A tryptophan sat on a helix of the endoribonuclease YbeY, at one side of the surface this 63-residue minibinder covered. From there the site ran across strands bearing both acidic and hydrophobic side chains, and on to a proline-rich loop.

The target sequence: MEIDVLVEDDGWSALPDAAEIAIAAARAALASLGDEVPEGAEMSITLTDDARIRVLNREWRDKDKPTNVLSFPAAELPEGVVPQPLGDVIVARETVFSEALAEDKTPAHHLAHLVVHGTLHLMGFDHEDDDEAEEMEAAERQILAGLGIDDPYALPAEG

The starting binder: SKEEEMRLFIALRMLVRKFGLQSEEQYEFLKEKVKEAGGDVEEFERIYKKAVEYEKEVAKLQQ

Co-folded model of the target and the binder:
């Protein structure tokens, strides 16, 4: 499994380990899925900004607004084509940092959570209803716990 | 559909990034594989061009 990180925005220098954090998060998520991950699969992570993610959101999702993360699943390519891409997880810097502050998280932990979330979406997880949301959140908690990151859906034990 | 088009765009963008921004050899290989699979060659060609243009913009940001 190869995970490629593209940094499109110099502002990510505020979190110097962002690429390494993203790779570890995606790798942990894919490892948790085991045999469900196709052989020879690759994915990418794009660390970008609000402006650029807004363009992608508008062009491909008909929503003209920034968002914290977009998961773009890739089409399966014909047999014999290598690599077979899973897709791209795209994360907006400004939103990650502002949400981390608002939720009393480090940017590193919030980035890891969003990459796990996006990777699970690439693999077909969804949160359209309560059962799907619970399943996805449970997977996220387990993966993040393996990375040493507290449950992102729990209230802090102490304020 | 737009979802199918988006998925193809992402797949081709990732291949273009991996093997280079403009590779006639890659293009012809992929085109032949699409034909062998009975796919829509015209859609492939259109979306491949979009993928190349996107990756050219990305390459400018990395300099």

The binder's first helix made most of the contacts, reaching from that tryptophan, Trp60, to the target's Pro83. Its second helix lay against the loop, and its third met the target's Leu6 and Arg52. Each mutant was made from the best design so far, the incumbent, and compared with it. All structures and changes in binding described here were predicted by computation, and none was measured.

The first replacement was p.Arg7Lys, in the first helix. The arginine lay against the target's Pro73, Ala74 and Ala75, with a backbone-to-backbone hydrogen bond to Ala75. Predicted binding was essentially unchanged, and the starting design stayed. Lysine kept all these contacts, suggesting that another long, flexible, positive side chain could do the same job.

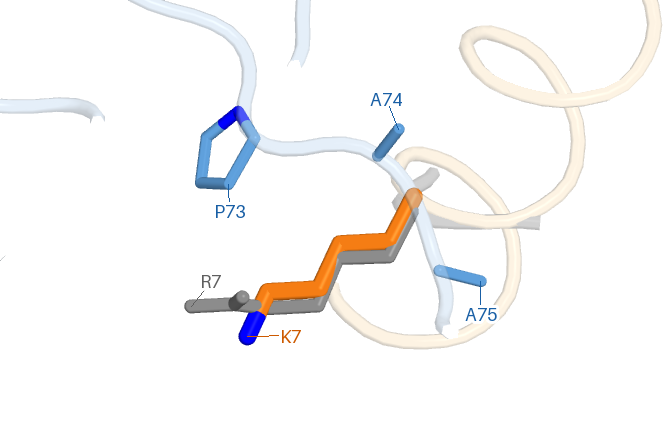
The p.Arg7Lys replacement, with the old side chain in gray, the new one in orange and the target's Pro73, Ala74 and Ala75 in blue. Each close-up shows one of several predicted models, with close polar atoms joined by dashes; the discussion ignores those that don't recur across predictions.

At the same position, p.Arg7Trp offered that Pro73 to Ala75 stretch an aromatic ring system. This brought a predicted loss. The mutant could not be placed reliably on the target, so no contacts explained the result, though a rigid, uncharged indole may have been a poor fit.

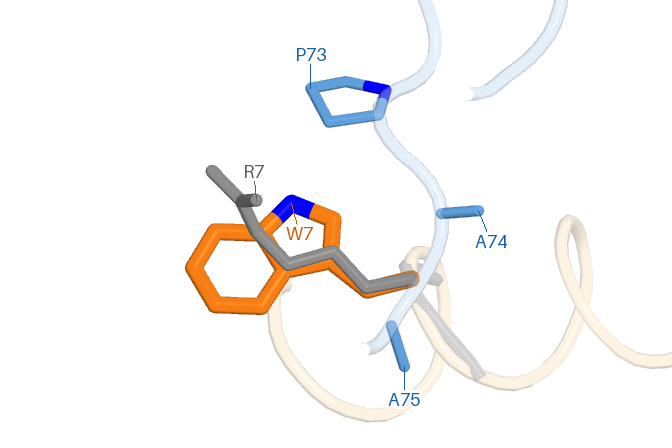
The p.Arg7Trp replacement, shown with the target's Pro73, Ala74 and Ala75.

Further along the helix, p.Met14Ser shortened a side chain that rested on the target's Met43, Pro85 and Gly87. Predicted binding held about level, and methionine was retained. Serine still touched Pro85 and formed a hydrogen bond to the target's Glu42, which perhaps offset the lost packing.

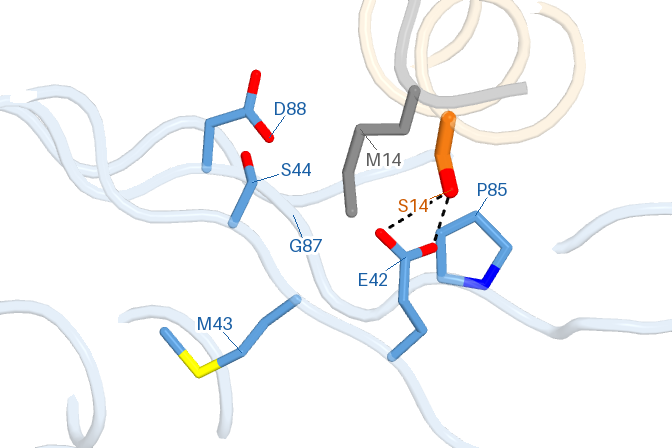
A close-up of p.Met14Ser among the target's Glu42, Met43, Pro85 and Gly87.

With p.Ile10Trp, a larger side chain replaced a first-helix isoleucine that contacted the target's Phe72, Ala74 and Gly87. The predicted gain was large, and this mutant became the incumbent. Tryptophan kept Phe72 and exchanged the other partners for Leu56, Trp60, Asp88 and Ile90. The broad indole probably helped by spanning hydrophobic surface on the target's helix and strands that isoleucine could not reach. Nearby, binder Met6 picked up target Arg61 and binder Met14 picked up Glu42, while binder Ala11 lost Ala75.

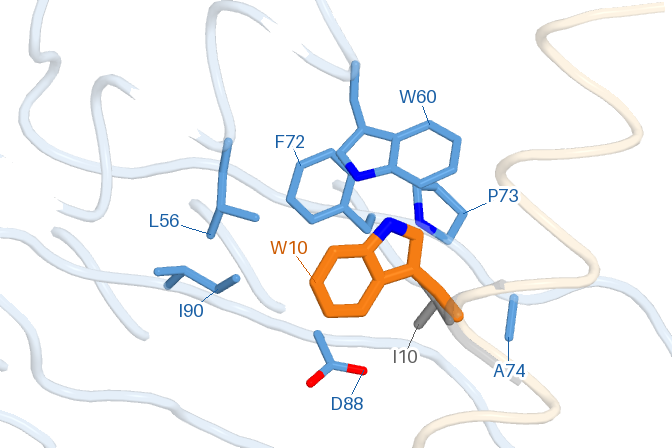
The p.Ile10Trp replacement amid the target's Leu56, Trp60, Phe72, Asp88 and Ile90.

On this new background, p.Ala11Phe enlarged the neighboring alanine, which sat against the target's Ala74, Leu77 and Pro85. Predicted binding was sharply reduced. Phenylalanine touched Ala75, Leu77 and Pro85, but binder Leu15 lost the target's Leu77 and Pro83, and binder Phe19 also lost Pro83. The ring seemed to wedge the loop away from the helix.

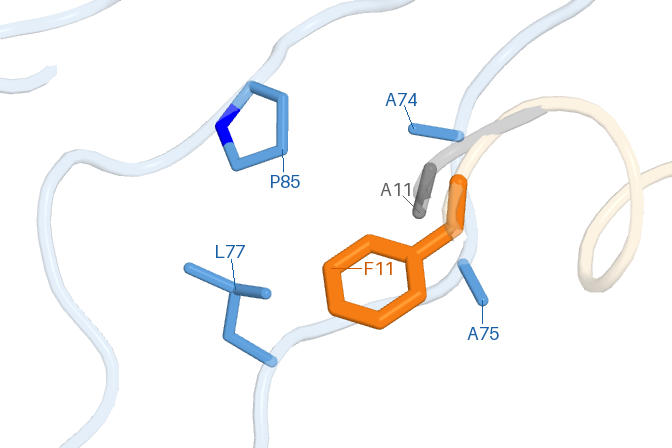
A view of p.Ala11Phe beside the target's Ala74, Ala75, Leu77 and Pro85.

Next, p.Met14Gln put an amide in place of the methionine now touching the target's Glu42, Met43, Pro85 and Gly87. There was no clear predicted gain or loss, so the incumbent stood. Glutamine stayed against Met43 and Pro85 and hydrogen-bonded to the backbone of Glu42. This spot apparently accepted polar and nonpolar contacts alike.

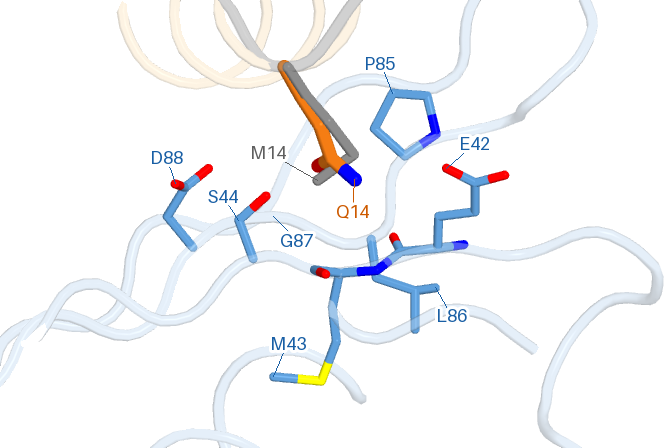
The p.Met14Gln replacement near the target's Glu42, Met43, Pro85 and Gly87.

The p.Trp10Leu mutant swapped in an aliphatic side chain for the indole lying against the target's Leu56, Trp60, Phe72, Asp88 and Ile90. A large predicted loss followed, with no trustworthy model of the complex. Since both leucine and isoleucine fell well short of tryptophan, hydrophobicity alone was probably insufficient without the ring's size and flat shape.

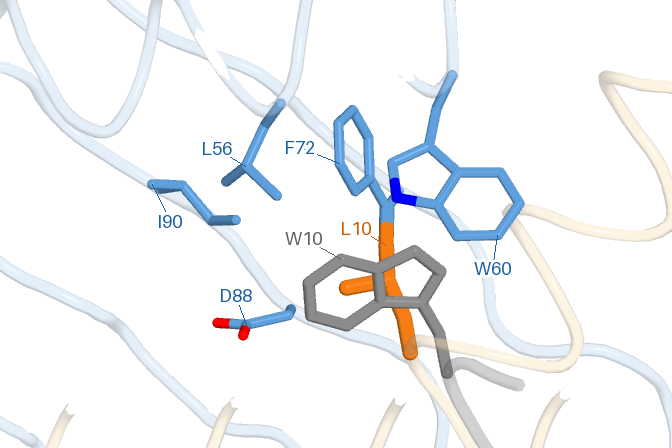
A close-up of p.Trp10Leu with the target's Leu56, Trp60, Phe72, Asp88 and Ile90.

In p.Arg7Ile, a branched hydrophobic residue took over from the arginine running along the target's Pro73, Ala74 and Ala75. Predicted binding was greatly reduced. The contacts did not explain why: isoleucine kept the same partners and the backbone hydrogen bond, and binder Ala11 even regained Ala75. Taken with lysine and tryptophan, the result suggested a preference for positive charge, flexibility or both.

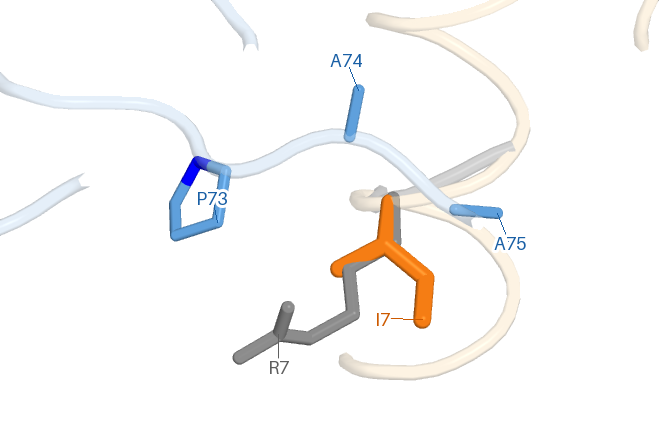
The p.Arg7Ile replacement alongside the target's Pro73, Ala74 and Ala75.

Then p.Ala11Ser added a hydroxyl to the alanine facing the target's Ala74, Leu77 and Pro85. This left predicted binding much as it was, and alanine stayed. Serine kept Leu77 and Pro85 and hydrogen-bonded to the target's Ala75 backbone, while binder Arg7 gained a hydrogen bond to the Ala74 backbone. Against that, binder Arg13 lost a hydrogen bond to target Ser44, and binder Leu15 lost Leu77. These small shifts may have canceled out.

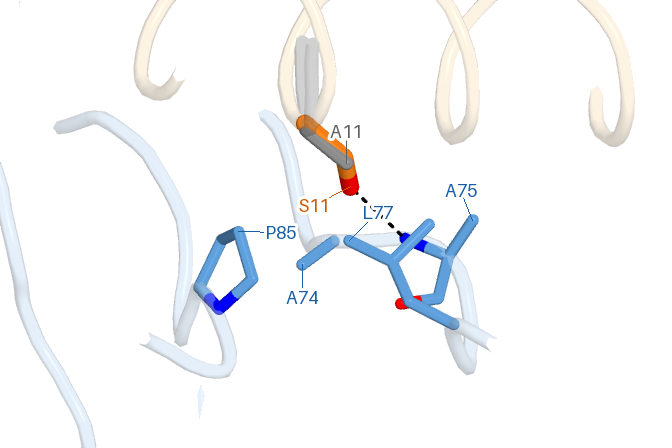
A view of p.Ala11Ser with the target's Ala74, Ala75, Leu77 and Pro85.

Toward the end of the first helix, p.Phe19Ile replaced a ring that leaned on the target's Pro83. The outcome was a predicted loss. Isoleucine only grazed the target's Val82, and in the binder's second helix Lys33 and Ala37 lost their respective partners, Val81 and Pro78. Aromatic rings pair well with proline, and this pairing may have steadied the loop against both helices.

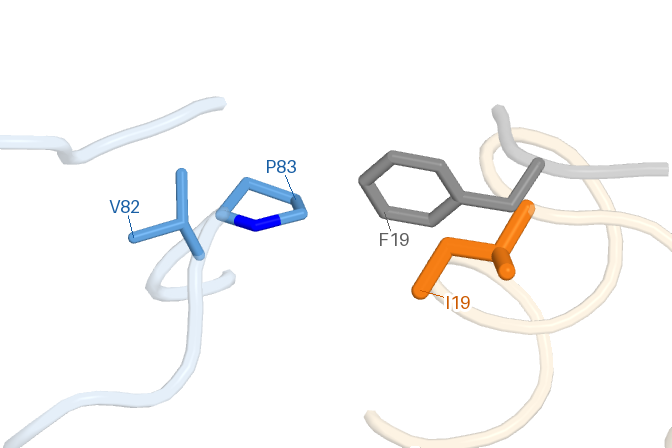
The p.Phe19Ile replacement next to the target's Val82 and Pro83.

Another first-helix ring was trimmed to a methyl group in p.Phe9Ala. In the incumbent, this phenylalanine lay against the target's Trp60. Predicted binding was strongly reduced, and no dependable bound arrangement emerged. Loss of the aromatic contact was a plausible cause, although the ring might also have supported the binder's own fold.

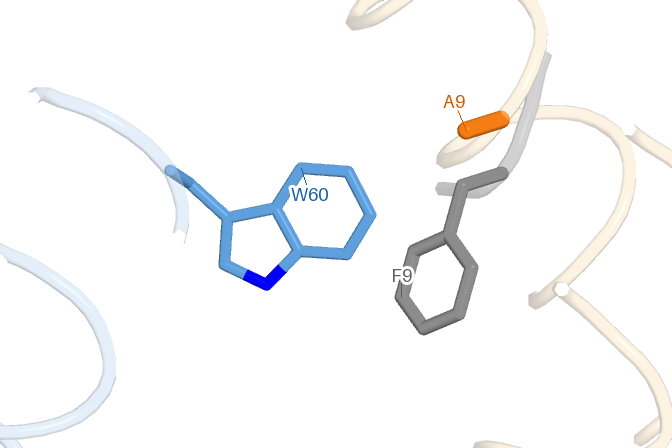
A close-up of p.Phe9Ala and the target's Trp60.

The p.Ala11Val mutant introduced a branched side chain where alanine met the target's Ala74, Leu77 and Pro85. It produced a large predicted loss. Valine touched the same residues, so the contacts offered no explanation. With serine tolerated and phenylalanine disfavored, the simplest inference was that only a very small side chain fitted comfortably.

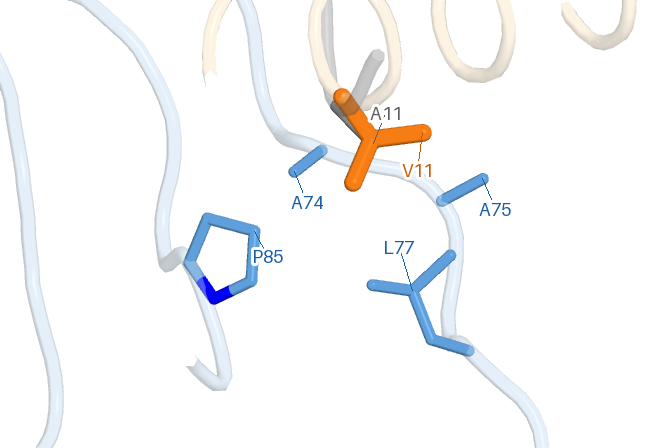
The p.Ala11Val replacement among the target's Ala74, Ala75, Leu77 and Pro85.

Over in the third helix, p.Gln62Met replaced a glutamine that touched the target's Leu6 and hydrogen-bonded to the backbone of Val7. Predicted binding was improved, and the mutant, still carrying Trp10, became the incumbent. Methionine gave up the hydrogen bond and remained against Leu6. A nonpolar side chain probably suited that leucine better, while the hydrogen bond may have been worth little in competition with water.

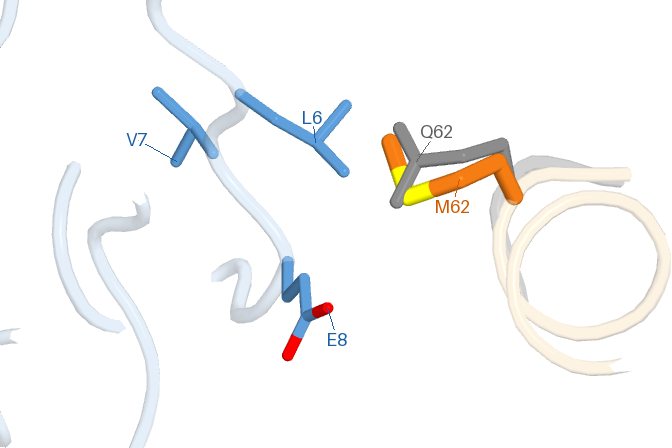
A view of p.Gln62Met beside the target's Leu6, Val7 and Glu8.

The p.Met14Ser replacement then came up again, now alongside Trp10 and Met62. Methionine 14 still contacted the target's Glu42, Met43, Pro85 and Gly87. Predicted binding was again about unchanged, and serine was not adopted. It touched Pro85 and hydrogen-bonded to Glu42 as before, while binder Lys2 lost its salt bridge to target Asp62. The position's tolerance appeared to hold across backgrounds.

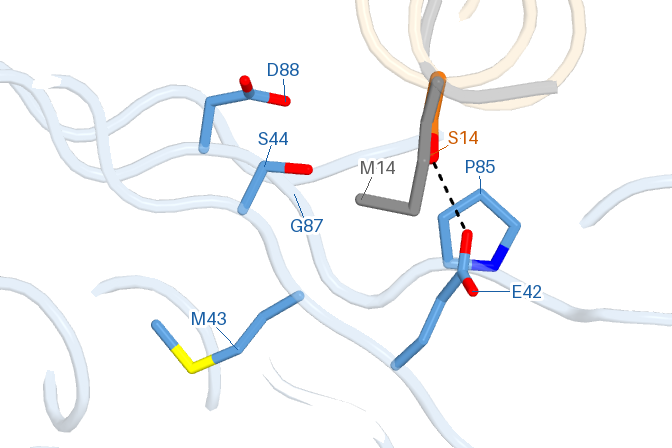
The p.Met14Ser replacement with the target's Glu42, Met43, Pro85 and Gly87.

With p.Leu61Arg, a charge entered the third helix where leucine had rested on the target's Glu8 and Arg52. Predicted binding scarcely moved, leaving the incumbent in place. The new arginine formed a salt bridge with Glu8 but also lay against the positively charged Arg52, so attraction and repulsion likely balanced.

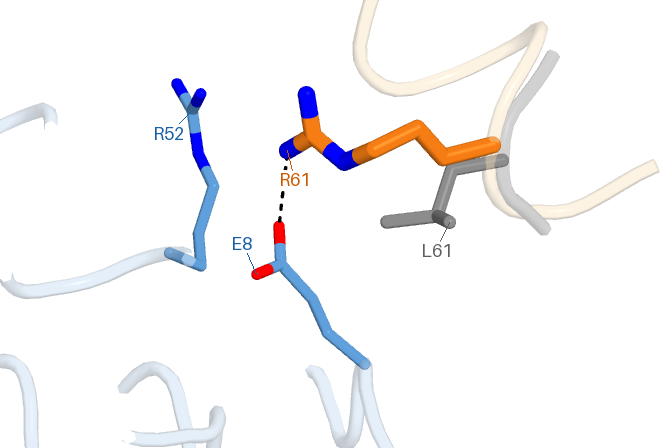
A close-up of p.Leu61Arg with the target's Glu8 and Arg52.

Early in the first helix, p.Glu5Met removed the charge from a residue lying against the target's Trp60. Predicted binding was reduced. Despite being more hydrophobic, methionine made only glancing contact with the ring. Glutamate may have been better positioned, or its charge may have helped stabilize the start of the helix.

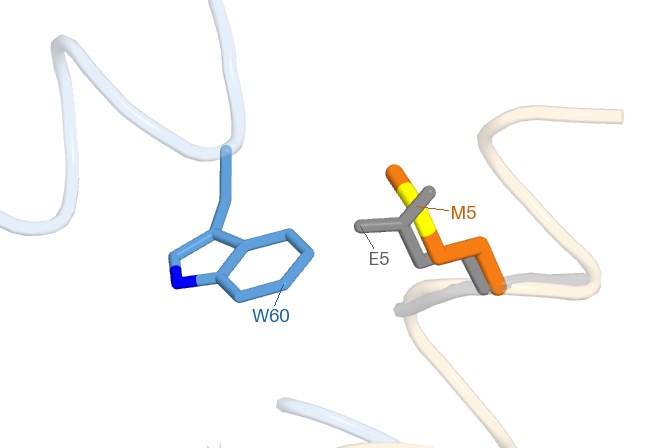
The p.Glu5Met replacement near the target's Trp60.

The best design overall carried p.Ile10Trp and p.Gln62Met, and its predicted binding was greatly improved over the start.

Its sequence: SKEEEMRLFWALRMLVRKFGLQSEEQYEFLKEKVKEAGGDVEEFERIYKKAVEYEKEVAKLMQ

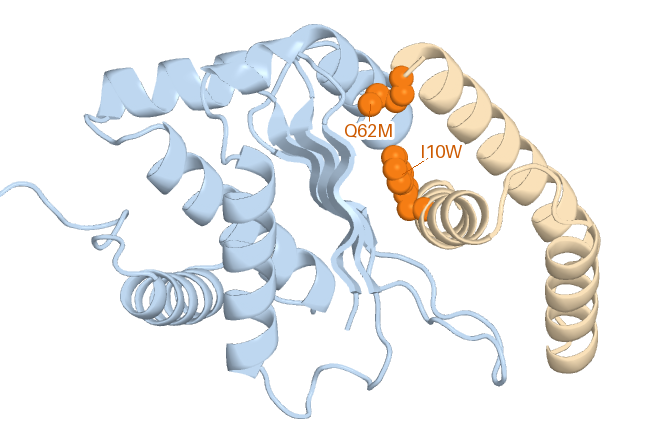
The whole final complex, with the target in pale blue, the binder in pale orange and the changed side chains, Trp10 and Met62, as orange spheres.

For this target, the predictions favored a first helix built around tryptophan at position 10, bridging the target's Leu56, Trp60, Phe72 and Ile90. They favored keeping binder Phe9 and Glu5 against Trp60, and binder Phe19 against the loop's Pro83. Binder position 7 did best with a long, positive side chain, position 11 with alanine or serine, and position 62 with methionine against target Leu6. Position 14 accepted methionine, glutamine or serine, and position 61 leucine or arginine. The binder's Arg13, Arg17 and Lys18 formed modelled salt bridges with the target's acidic strand residues, though no replacement tested their worth.

The changes to avoid, by the same predictions, were trading the aromatic rings at 9, 10 or 19 for smaller aliphatic groups, adding hydrophobic bulk at 11, and putting hydrophobic residues in place of the charged ones at 5 or 7.